# Shaping a nanobody against AP-4-A phosphorylase

A histidine sits on a strand of AP-4-A phosphorylase from the Microgenomates group, with more histidines in the neighbouring loop. That patch is part of the site our binder, a nanobody, is modelled against. All structures and binding effects here are computed, and none come from measurements.

The target sequence, possibly a single domain: MHNHAPHNYNCPLCLAIQGIESDATMMKQADIFYRDDLVMAAINSKFIGNNPGHIIVFPVTHYENLYDLPEKEGNRIMNIAKEITLALKEIRKCDGTMILQNNEPASGQHAFHYHLHIFPRFEGDELHANMSDSRVATPEERKPFSSAMKEYFNK

The starting nanobody: QVQLVETGGGLVQAGGSLRLSCAASGNTFSNYDMGWFRQAPGKQRELVAAINKNGKPGYADSVKGRFTISRDNTKGSVYLQMNSLKPEDTAVYYCAAFPSRDDSFEWGYWGRGTQVTVSS

Predicted structure:
């Protein structure tokens, strides 16, 4: 058994998918810039190091990790990730993009709903050195990033 | 487990200052990320300021430049210095915490709140 969610897990990403804003989730509806029948994409609730406004992509159906993720959702997540990386290149003028996904607590997973992180990368940004230096961003701090992505995806 | 107790609320005139304190008891405080929330009557609870275990802060636009969050890991306390207070800052203020982790989206522990009232 490779699943670690506690019994009766109140998944903070499922709450966001259901349209709920509450004390049980850091995610706000305004963070969400894309949704289809299989996946949702939002600005991450935390900023890491000097890399604000990175993205998470996750299935609308609850799957805890990559081991549980069906092929259909996995394919859609990667297709949307491609569009998001191209959007980041245009919007953020980044020098590259990085994708990261954690499985199980030993790798750093503590939200037990599959989610793919997508980072705009800049030469000299030192993201790897600062991965453990995250901070909860306020909804106002996130808003410029989500607004820019919404504009891109609503063209 | 962490228990959180807020102090320092009260009645203050517009333009005045208050300093809120949140004492954490129980587990090691230095491994927690902290936040201050507020809830005005008839409104949703909103994040006002956050500070990570390394002391990096963030603020809501409505308080930026007026409020300062800080922490003292030796005392197990987090503070909110509130300057240039306005009547719209009137709310119950809550301290919140969760163990610092790379990849989570929820707050784990909440205080009971302290009332701040700013009179015009």
């Amino acid at each position: 058994m490779h699943n670690h969610a506690p019994h009766n897990y109140n998944c903070p990403l499922c709450l966001a998918i259901q349209g709920i804003e509450s004390d049980a989730t850091m995610m706000k509806q305004a963070d969400i810039f894309y949704r289809d029948d299989l996946v949702m994409a939002a600005i991450n609730s935390k900023f890491i190091g000097n890399n604000p406004g990175h993205i998470i992509v996750f299935p609308v159906t609850h799957y805890e990790n990559l081991y549980d993720l069906p092929e259909k959702e996995g394919n859609r997540i990667m297709n949307i990730a491609k569009e998001i990386t191209l959007a980041l290149k245009e919007i953020r003028k980044c020098d590259g993009t990085m994708i990261l996904q954690n499985n199980e607590p030993a790798s750093g997973q503590h939200a037990f709903h599959y989610h793919l992180h997508i980072f705009p990368r800049f030469e000299g940004d030192e993201l790897h050195a600062n991965m453990s230096d995250s901070r909860v961003a306020t909804p106002e701090e996130r808003k410029p990033f989500s607004s820019a992505m919404k504009e891109y995806f609503n063209k | 487990q962490v228990q959180l107790v807020e102090t320092g609320g009260g009645l203050v005139q517009a333009g005045g200052s208050l300093r809120l304190s949140c004492a954490a008891s129980g587990n090691t405080f230095s491994n927690y990320d902290m936040g201050w929330f507020r809830q005005a009557p008839g409104k949703q609870r909103e994040l006002v300021a956050a500070i990570n275990k390394n002391g990096k802060p963030g603020y809501a636009d409505s308080v930026k430049g007026r409020f300062t969050i800080s922490r003292d890991n030796t005392k197990g306390s987090v503070y909110l210095q509130m300057n240039s207070l306005k009547p719209e800052d009137t709310a119950v203020y809550y301290c919140a915490a969760f163990p610092s982790r790379d990849d989570s989206f929820e707050w784990g522990y909440w205080g009971r709140g302290t009332q701040v009232t700013v009179s015009s």

Numbering runs sequentially along each chain, not by an antibody scheme. Each step makes substitutions in the incumbent, the best binder so far, and is compared with it.

## 1. Does Gly58His raise predicted binding?

It doesn't; it lowers it. In the binder's CDR2 loop, glycine only grazes the target's Arg135 and Glu141, while histidine packs against and hydrogen-bonds to both. However, the binder's Asn54 loses its hydrogen bond to target Asp133, so the bulky ring may unsettle its neighbours.

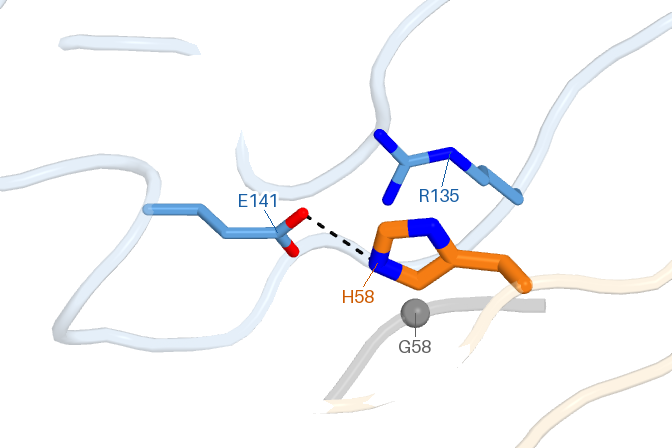
Gly58His beside Arg135 and Glu141, with the old side chain gray, the new one orange and target residues blue. Each close-up shows one of several predicted models, with close polar atoms joined by dashes; the text goes by what most predictions agree on, which may be fewer bonds.

## 2. Does Asp103Ser make the modelled binder stickier?

No, far less sticky. This CDR3 aspartate hydrogen-bonds to the target's Asn102, His115 and His117, while its backbone pairs with His110 and Ala111. Shorter, neutral serine probably cannot sustain that network, and the variant has no reliable modelled position on the target.

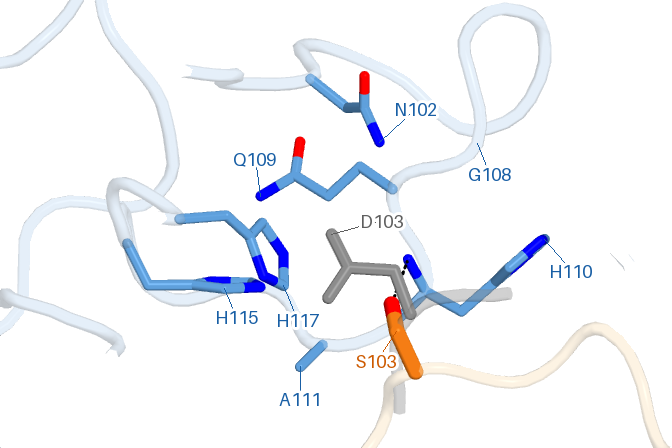
Asp103Ser with target Asn102, His110, His115 and His117.

## 3. A colleague expects Lys56Arg to bind more poorly. Does the prediction agree?

No, it is predicted to bind more strongly. The CDR2 lysine hydrogen-bonds to the backbone of target Gly49. Arginine keeps that bond and adds one to Asn50, plus a salt bridge with Asp133, plausibly because its broad guanidinium group can serve several partners. This variant becomes the incumbent.

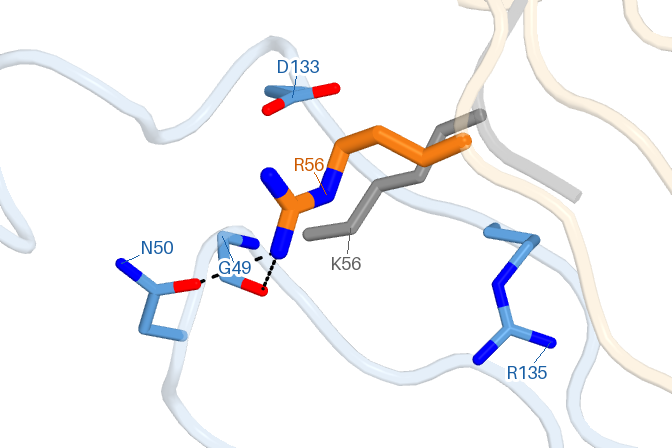
Lys56Arg with target Gly49, Asn50 and Asp133.

## 4. Is Asn54Asp predicted to bind worse?

Yes, worse. The CDR2 asparagine hydrogen-bonds to the target's Asp133. Aspartate has nearly the same shape, but it replaces that bond with two negative charges close together, which probably repel.

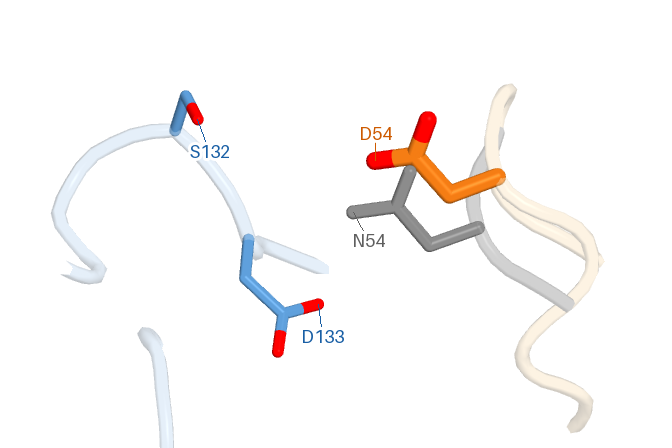
Asn54Asp beside target Ser132 and Asp133.

## 5. Does Asn54His/Gly58Asp raise predicted binding?

It doesn't; it lowers it sharply. The binder's His54 rests against target Asp133 without the old hydrogen bond. Its Asp58 gains a salt bridge with target Arg135 but also approaches negatively charged Glu141. CDR2 loses backbone hydrogen bonds to the target's Arg135 and Thr138 as well, and either substitution could be responsible.

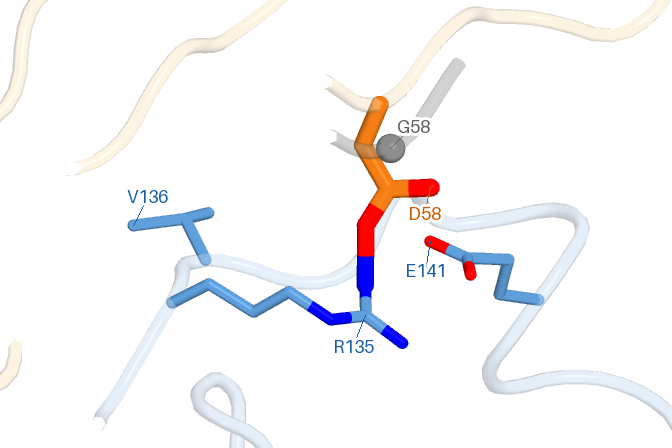
Gly58Asp with target Arg135, Val136 and Glu141.

## 6. Does Phe98Ser make the modelled binder stickier?

No, less sticky. This CDR3 ring lies against the target's Met26, Lys46 and Val136, whereas serine only brushes the first two. A small polar side chain probably leaves this largely greasy patch poorly covered.

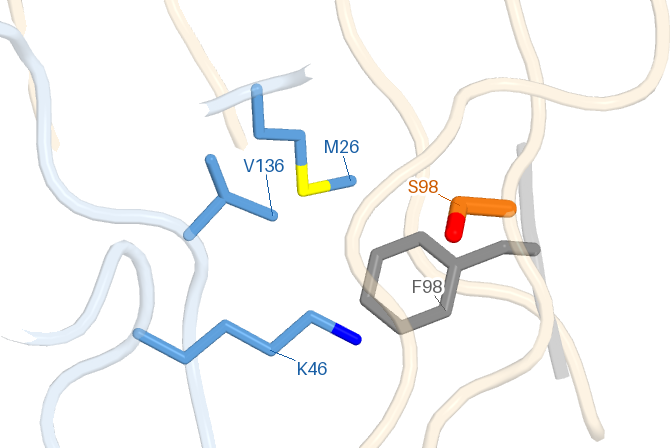
Phe98Ser with target Met26, Lys46 and Val136.

## 7. Is it true that Asp103Phe is predicted to bind more poorly?

Yes, much more poorly. Phenylalanine finds packing partners in the target's Ile48, Leu100, His117 and Phe119, but all the aspartate's hydrogen bonds disappear. Nonpolar bulk seems a poor trade for polar contacts among the histidines.

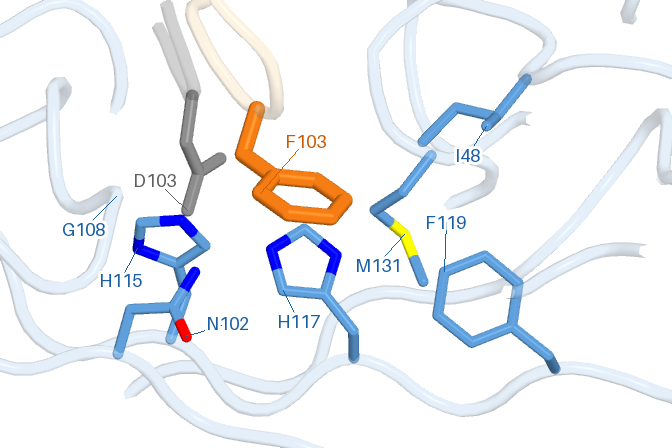
Asp103Phe with target Ile48, His115, His117 and Phe119.

## 8. Is Gly58Ala predicted to bind worse?

No, better. Like glycine, alanine only skims the target's Arg135, Thr138 and Glu141, and it now brushes Val136 too. The contacts don't explain the gain, especially as the binder's Arg56 loses its bond to target Asn50. A methyl may steady CDR2 without the crowding of larger groups. Ala58 joins Arg56 in the incumbent.

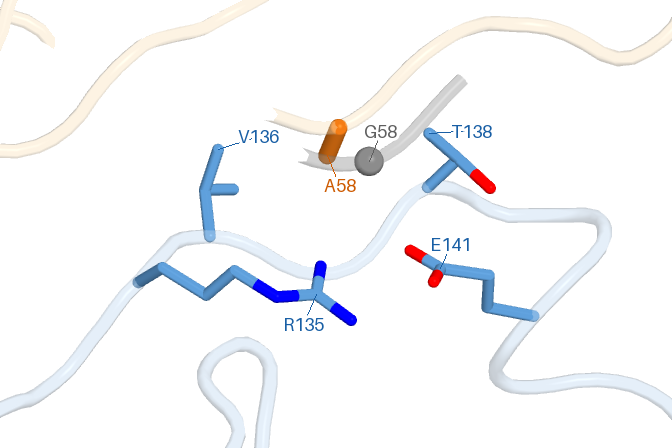
Gly58Ala with target Arg135, Val136, Thr138 and Glu141.

## 9. Does Asp33Gly/Trp107Met raise predicted binding?

It doesn't; it lowers it greatly. In CDR1, Asp33 makes only slight contact with target Ser134, and glycine makes no lasting contact. In CDR3, Trp107 covers the target's Asp23, Met26 and Val136, while methionine misses Val136. Losing the broad ring is a plausible cause, though the glycine may also contribute.

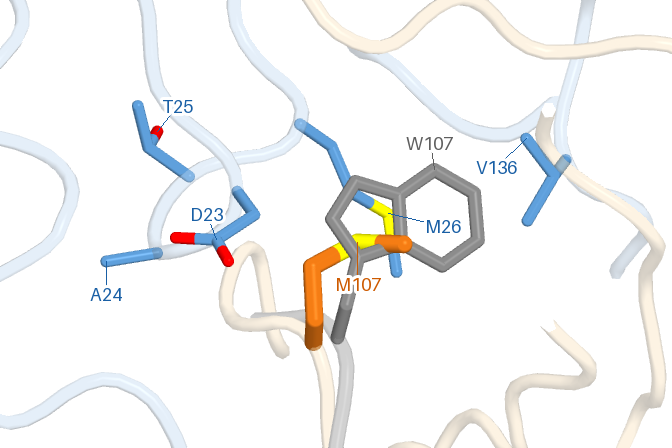
Trp107Met with target Asp23, Met26 and Val136.

## 10. Does Arg56Gly/Asp103Asn make the modelled binder stickier?

No, far less sticky. Glycine gives up the arginine's bonds to the target's Gly49 and Asp133. Asparagine, although aspartate's size, only grazes the target's histidines. That hints that charge matters at binder position 103, but the two losses cannot be separated.

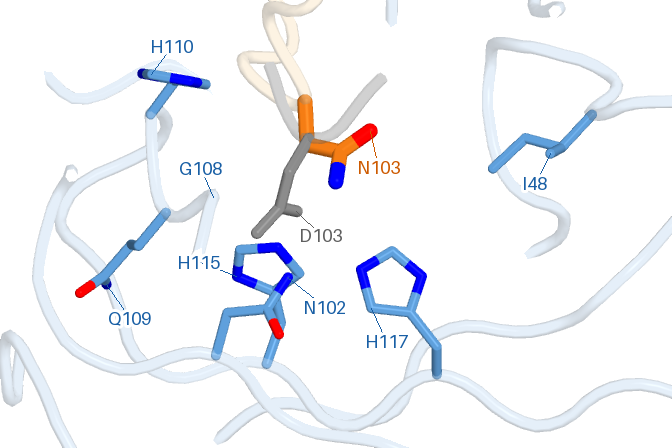
Asp103Asn with target Asn102, His110, His115 and His117.

## 11. Would a colleague be right to expect weaker binding from Phe98Leu?

Yes, the prediction agrees. Leucine still packs against target Met26 but loses Val136, and the binder's Asp103 sheds several hydrogen bonds. Together with the serine result, this suggests the position needs phenylalanine's reach as well as its greasiness.

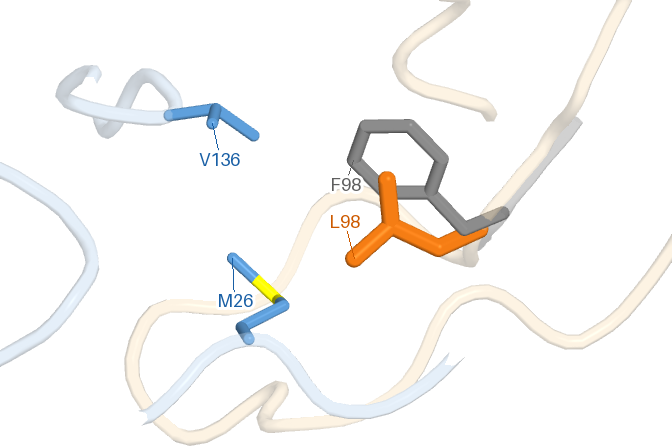
Phe98Leu with target Met26 and Val136.

## 12. Is Pro57Glu/Asp103Thr predicted to bind worse?

Yes, far worse. At CDR2 position 57, both side chains just brush target Arg135. Threonine hydrogen-bonds to the backbone of target Gly108 and His110 but loses the bonds to Asn102, His115 and His117. That fits the earlier losses at binder position 103, although removing proline could also loosen CDR2.

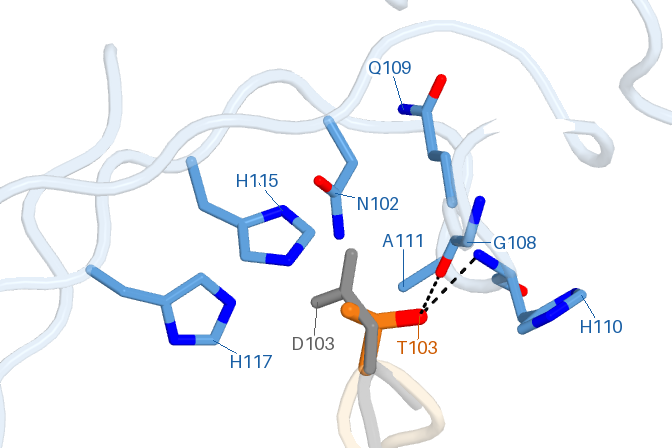
Asp103Thr with target Gly108, His110, His115 and His117.

## 13. Does Glu106Tyr raise predicted binding?

It doesn't; it lowers it. The CDR3 glutamate packs against target Pro12 and hydrogen-bonds to Tyr9. Tyrosine keeps only the packing, and the binder's Asp103 loses its bond to target Asn102. The ring seems unable to take over the carboxylate's polar role.

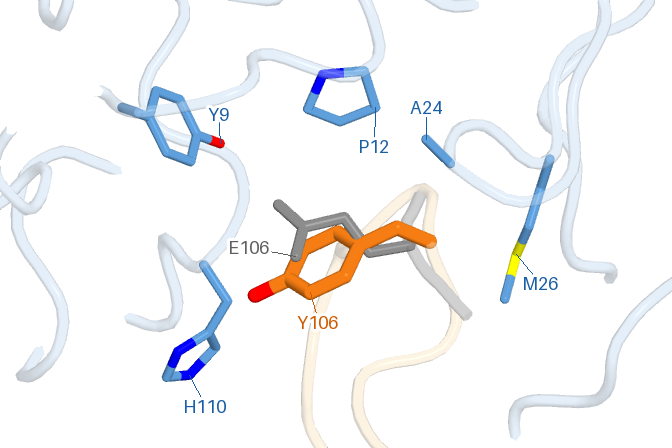
Glu106Tyr with target Tyr9 and Pro12.

## 14. Does Ala58Gly/Glu106Ala make the modelled binder stickier?

No, much less sticky. Glycine undoes the gain-making substitution of step 8 and no longer brushes target Val136. Alanine at binder position 106 still meets target Pro12 but cannot hydrogen-bond to Tyr9. Both changes plausibly cost something, in unknown shares.

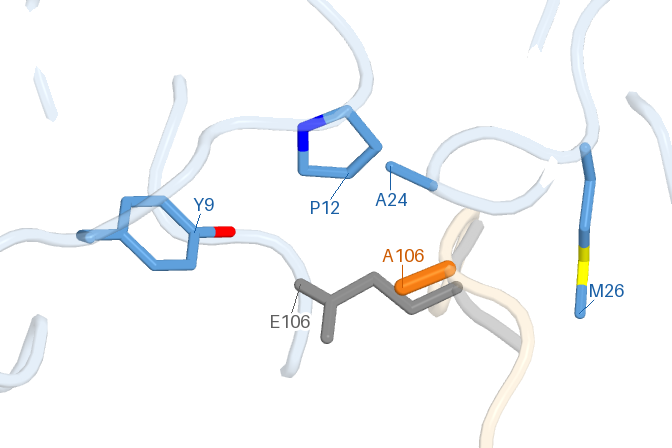
Glu106Ala with target Tyr9 and Pro12.

## 15. Is it true that Arg101Ser/Asp102Pro is predicted to bind more poorly?

No, it is predicted to bind more strongly. In CDR3, serine keeps both of the arginine's contacts: a backbone hydrogen bond to target Lys46 and packing against His110. Proline settles against target Ile48, which aspartate only grazed.

The binder's Pro99 and Ser100 gain backbone hydrogen bonds to target Lys46 and Ser134 respectively, though its Asp103 loses the bond to target Asn102. The loop may be better shaped for the site, but neither substitution can take the credit alone. Both enter the incumbent.

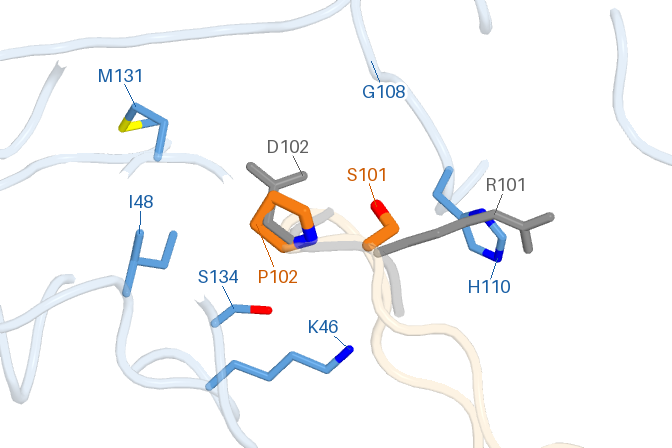
Arg101Ser/Asp102Pro with target Lys46, Ile48, His110 and Ser134.

## 16. Is Asp33Tyr/Pro99Leu predicted to bind worse?

Yes, far worse. The binder's Asp33 only skims target Lys46 and Ser134, while its Pro99 makes a backbone bond to Lys46 and rests on His110. The variant cannot be placed on the target with confidence, so the cause is uncertain. Tyrosine might crowd the interface, or leucine might relax CDR3.

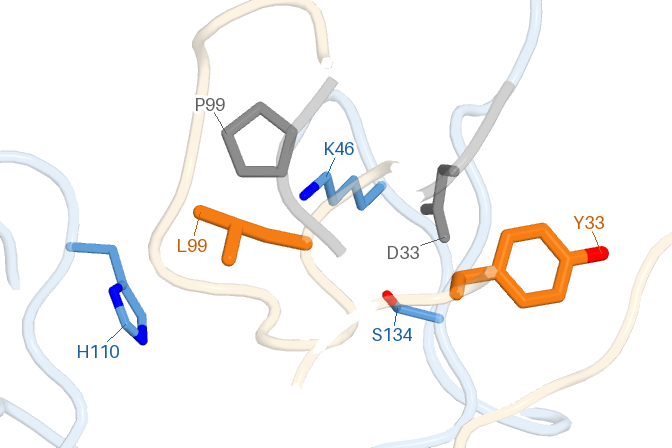
Asp33Tyr/Pro99Leu with target Lys46, His110 and Ser134.

## 17. Does Glu106Tyr raise predicted binding in the altered CDR3?

It doesn't; it lowers it again. The glutamate now hydrogen-bonds to target His110 while packing against Pro12. Tyrosine does neither, only brushing Ala24, Met26 and His110. The partner has changed since step 13, but a lost polar contact again seems the likely cost.

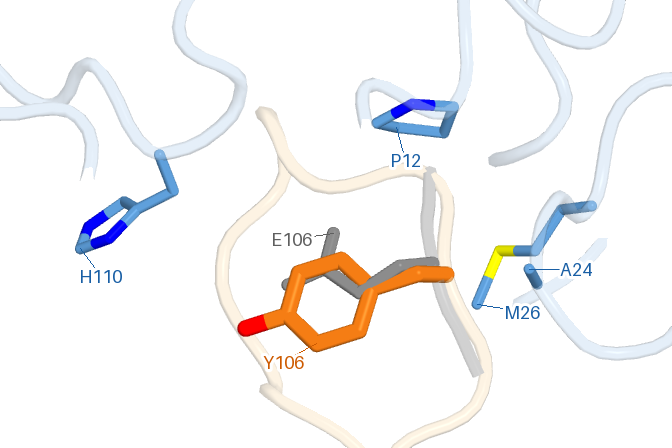
Glu106Tyr with target Pro12, Ala24, Met26 and His110.

## 18. Does Asn54Gln/Asp103Ser make the modelled binder stickier?

No, less sticky. The longer glutamine trades the hydrogen bond to target Asp133 for one to the backbone of Ser132. Serine keeps bonds to target Ala111 and His117 but loses those to His110 and His115. Unlike in step 2, the binder stays in place, perhaps helped by the intervening substitutions. Either change here could account for the decline.

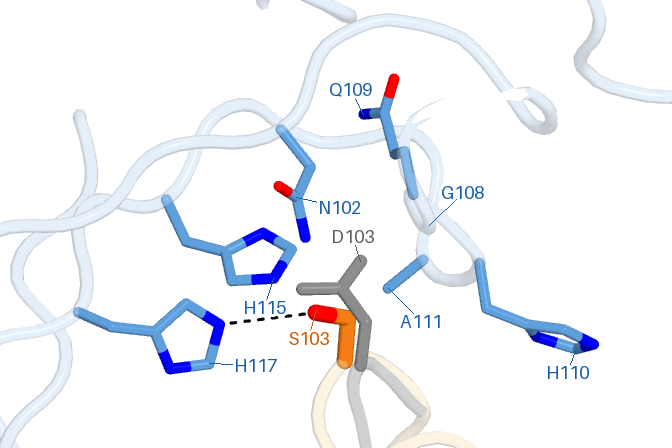
Asp103Ser with target His110, Ala111, His115 and His117.

## What this target wants

The best design, from step 15, carries Lys56Arg/Gly58Ala/Arg101Ser/Asp102Pro. It is predicted to bind far better than the start, with a confidently modelled interface.

Its sequence: QVQLVETGGGLVQAGGSLRLSCAASGNTFSNYDMGWFRQAPGKQRELVAAINKNGRPAYADSVKGRFTISRDNTKGSVYLQMNSLKPEDTAVYYCAAFPSSPDSFEWGYWGRGTQVTVSS

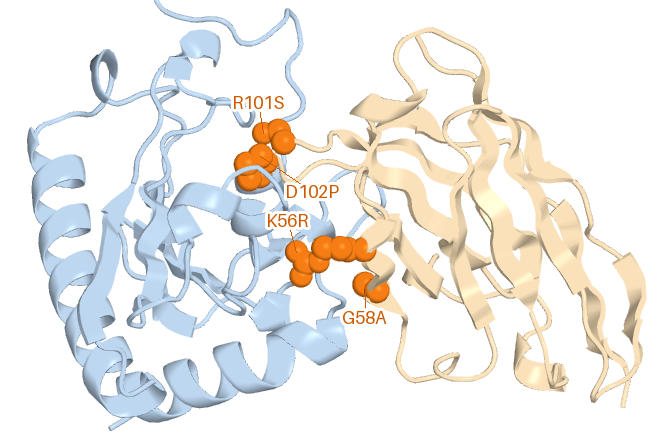
The final complex, with the target pale blue, the binder pale orange and side chains that differ from the start as orange spheres.

In CDR3, the predictions favor aspartate at binder position 103, bonded to the target's His115 and His117. Every variant that replaces it fares worse. They also favor Phe98 across the target's Met26 and Val136, glutamate as a hydrogen-bond partner at binder position 106, and Ser101 with Pro102 as a pair. The binder's Trp107 and Pro99 look worth keeping, though neither is changed alone. Its Phe105, packed against the target's Pro12, Leu13 and Ile56, is never varied.

In CDR2, they favor neutral Asn54 and positive Arg56 facing the target's Asp133, with a small alanine at binder position 58.

They disfavor a negative charge beside target Asp133, smaller side chains over Met26 and Val136, and new rings at binder positions 58, 103 and 106, even where those rings add contacts.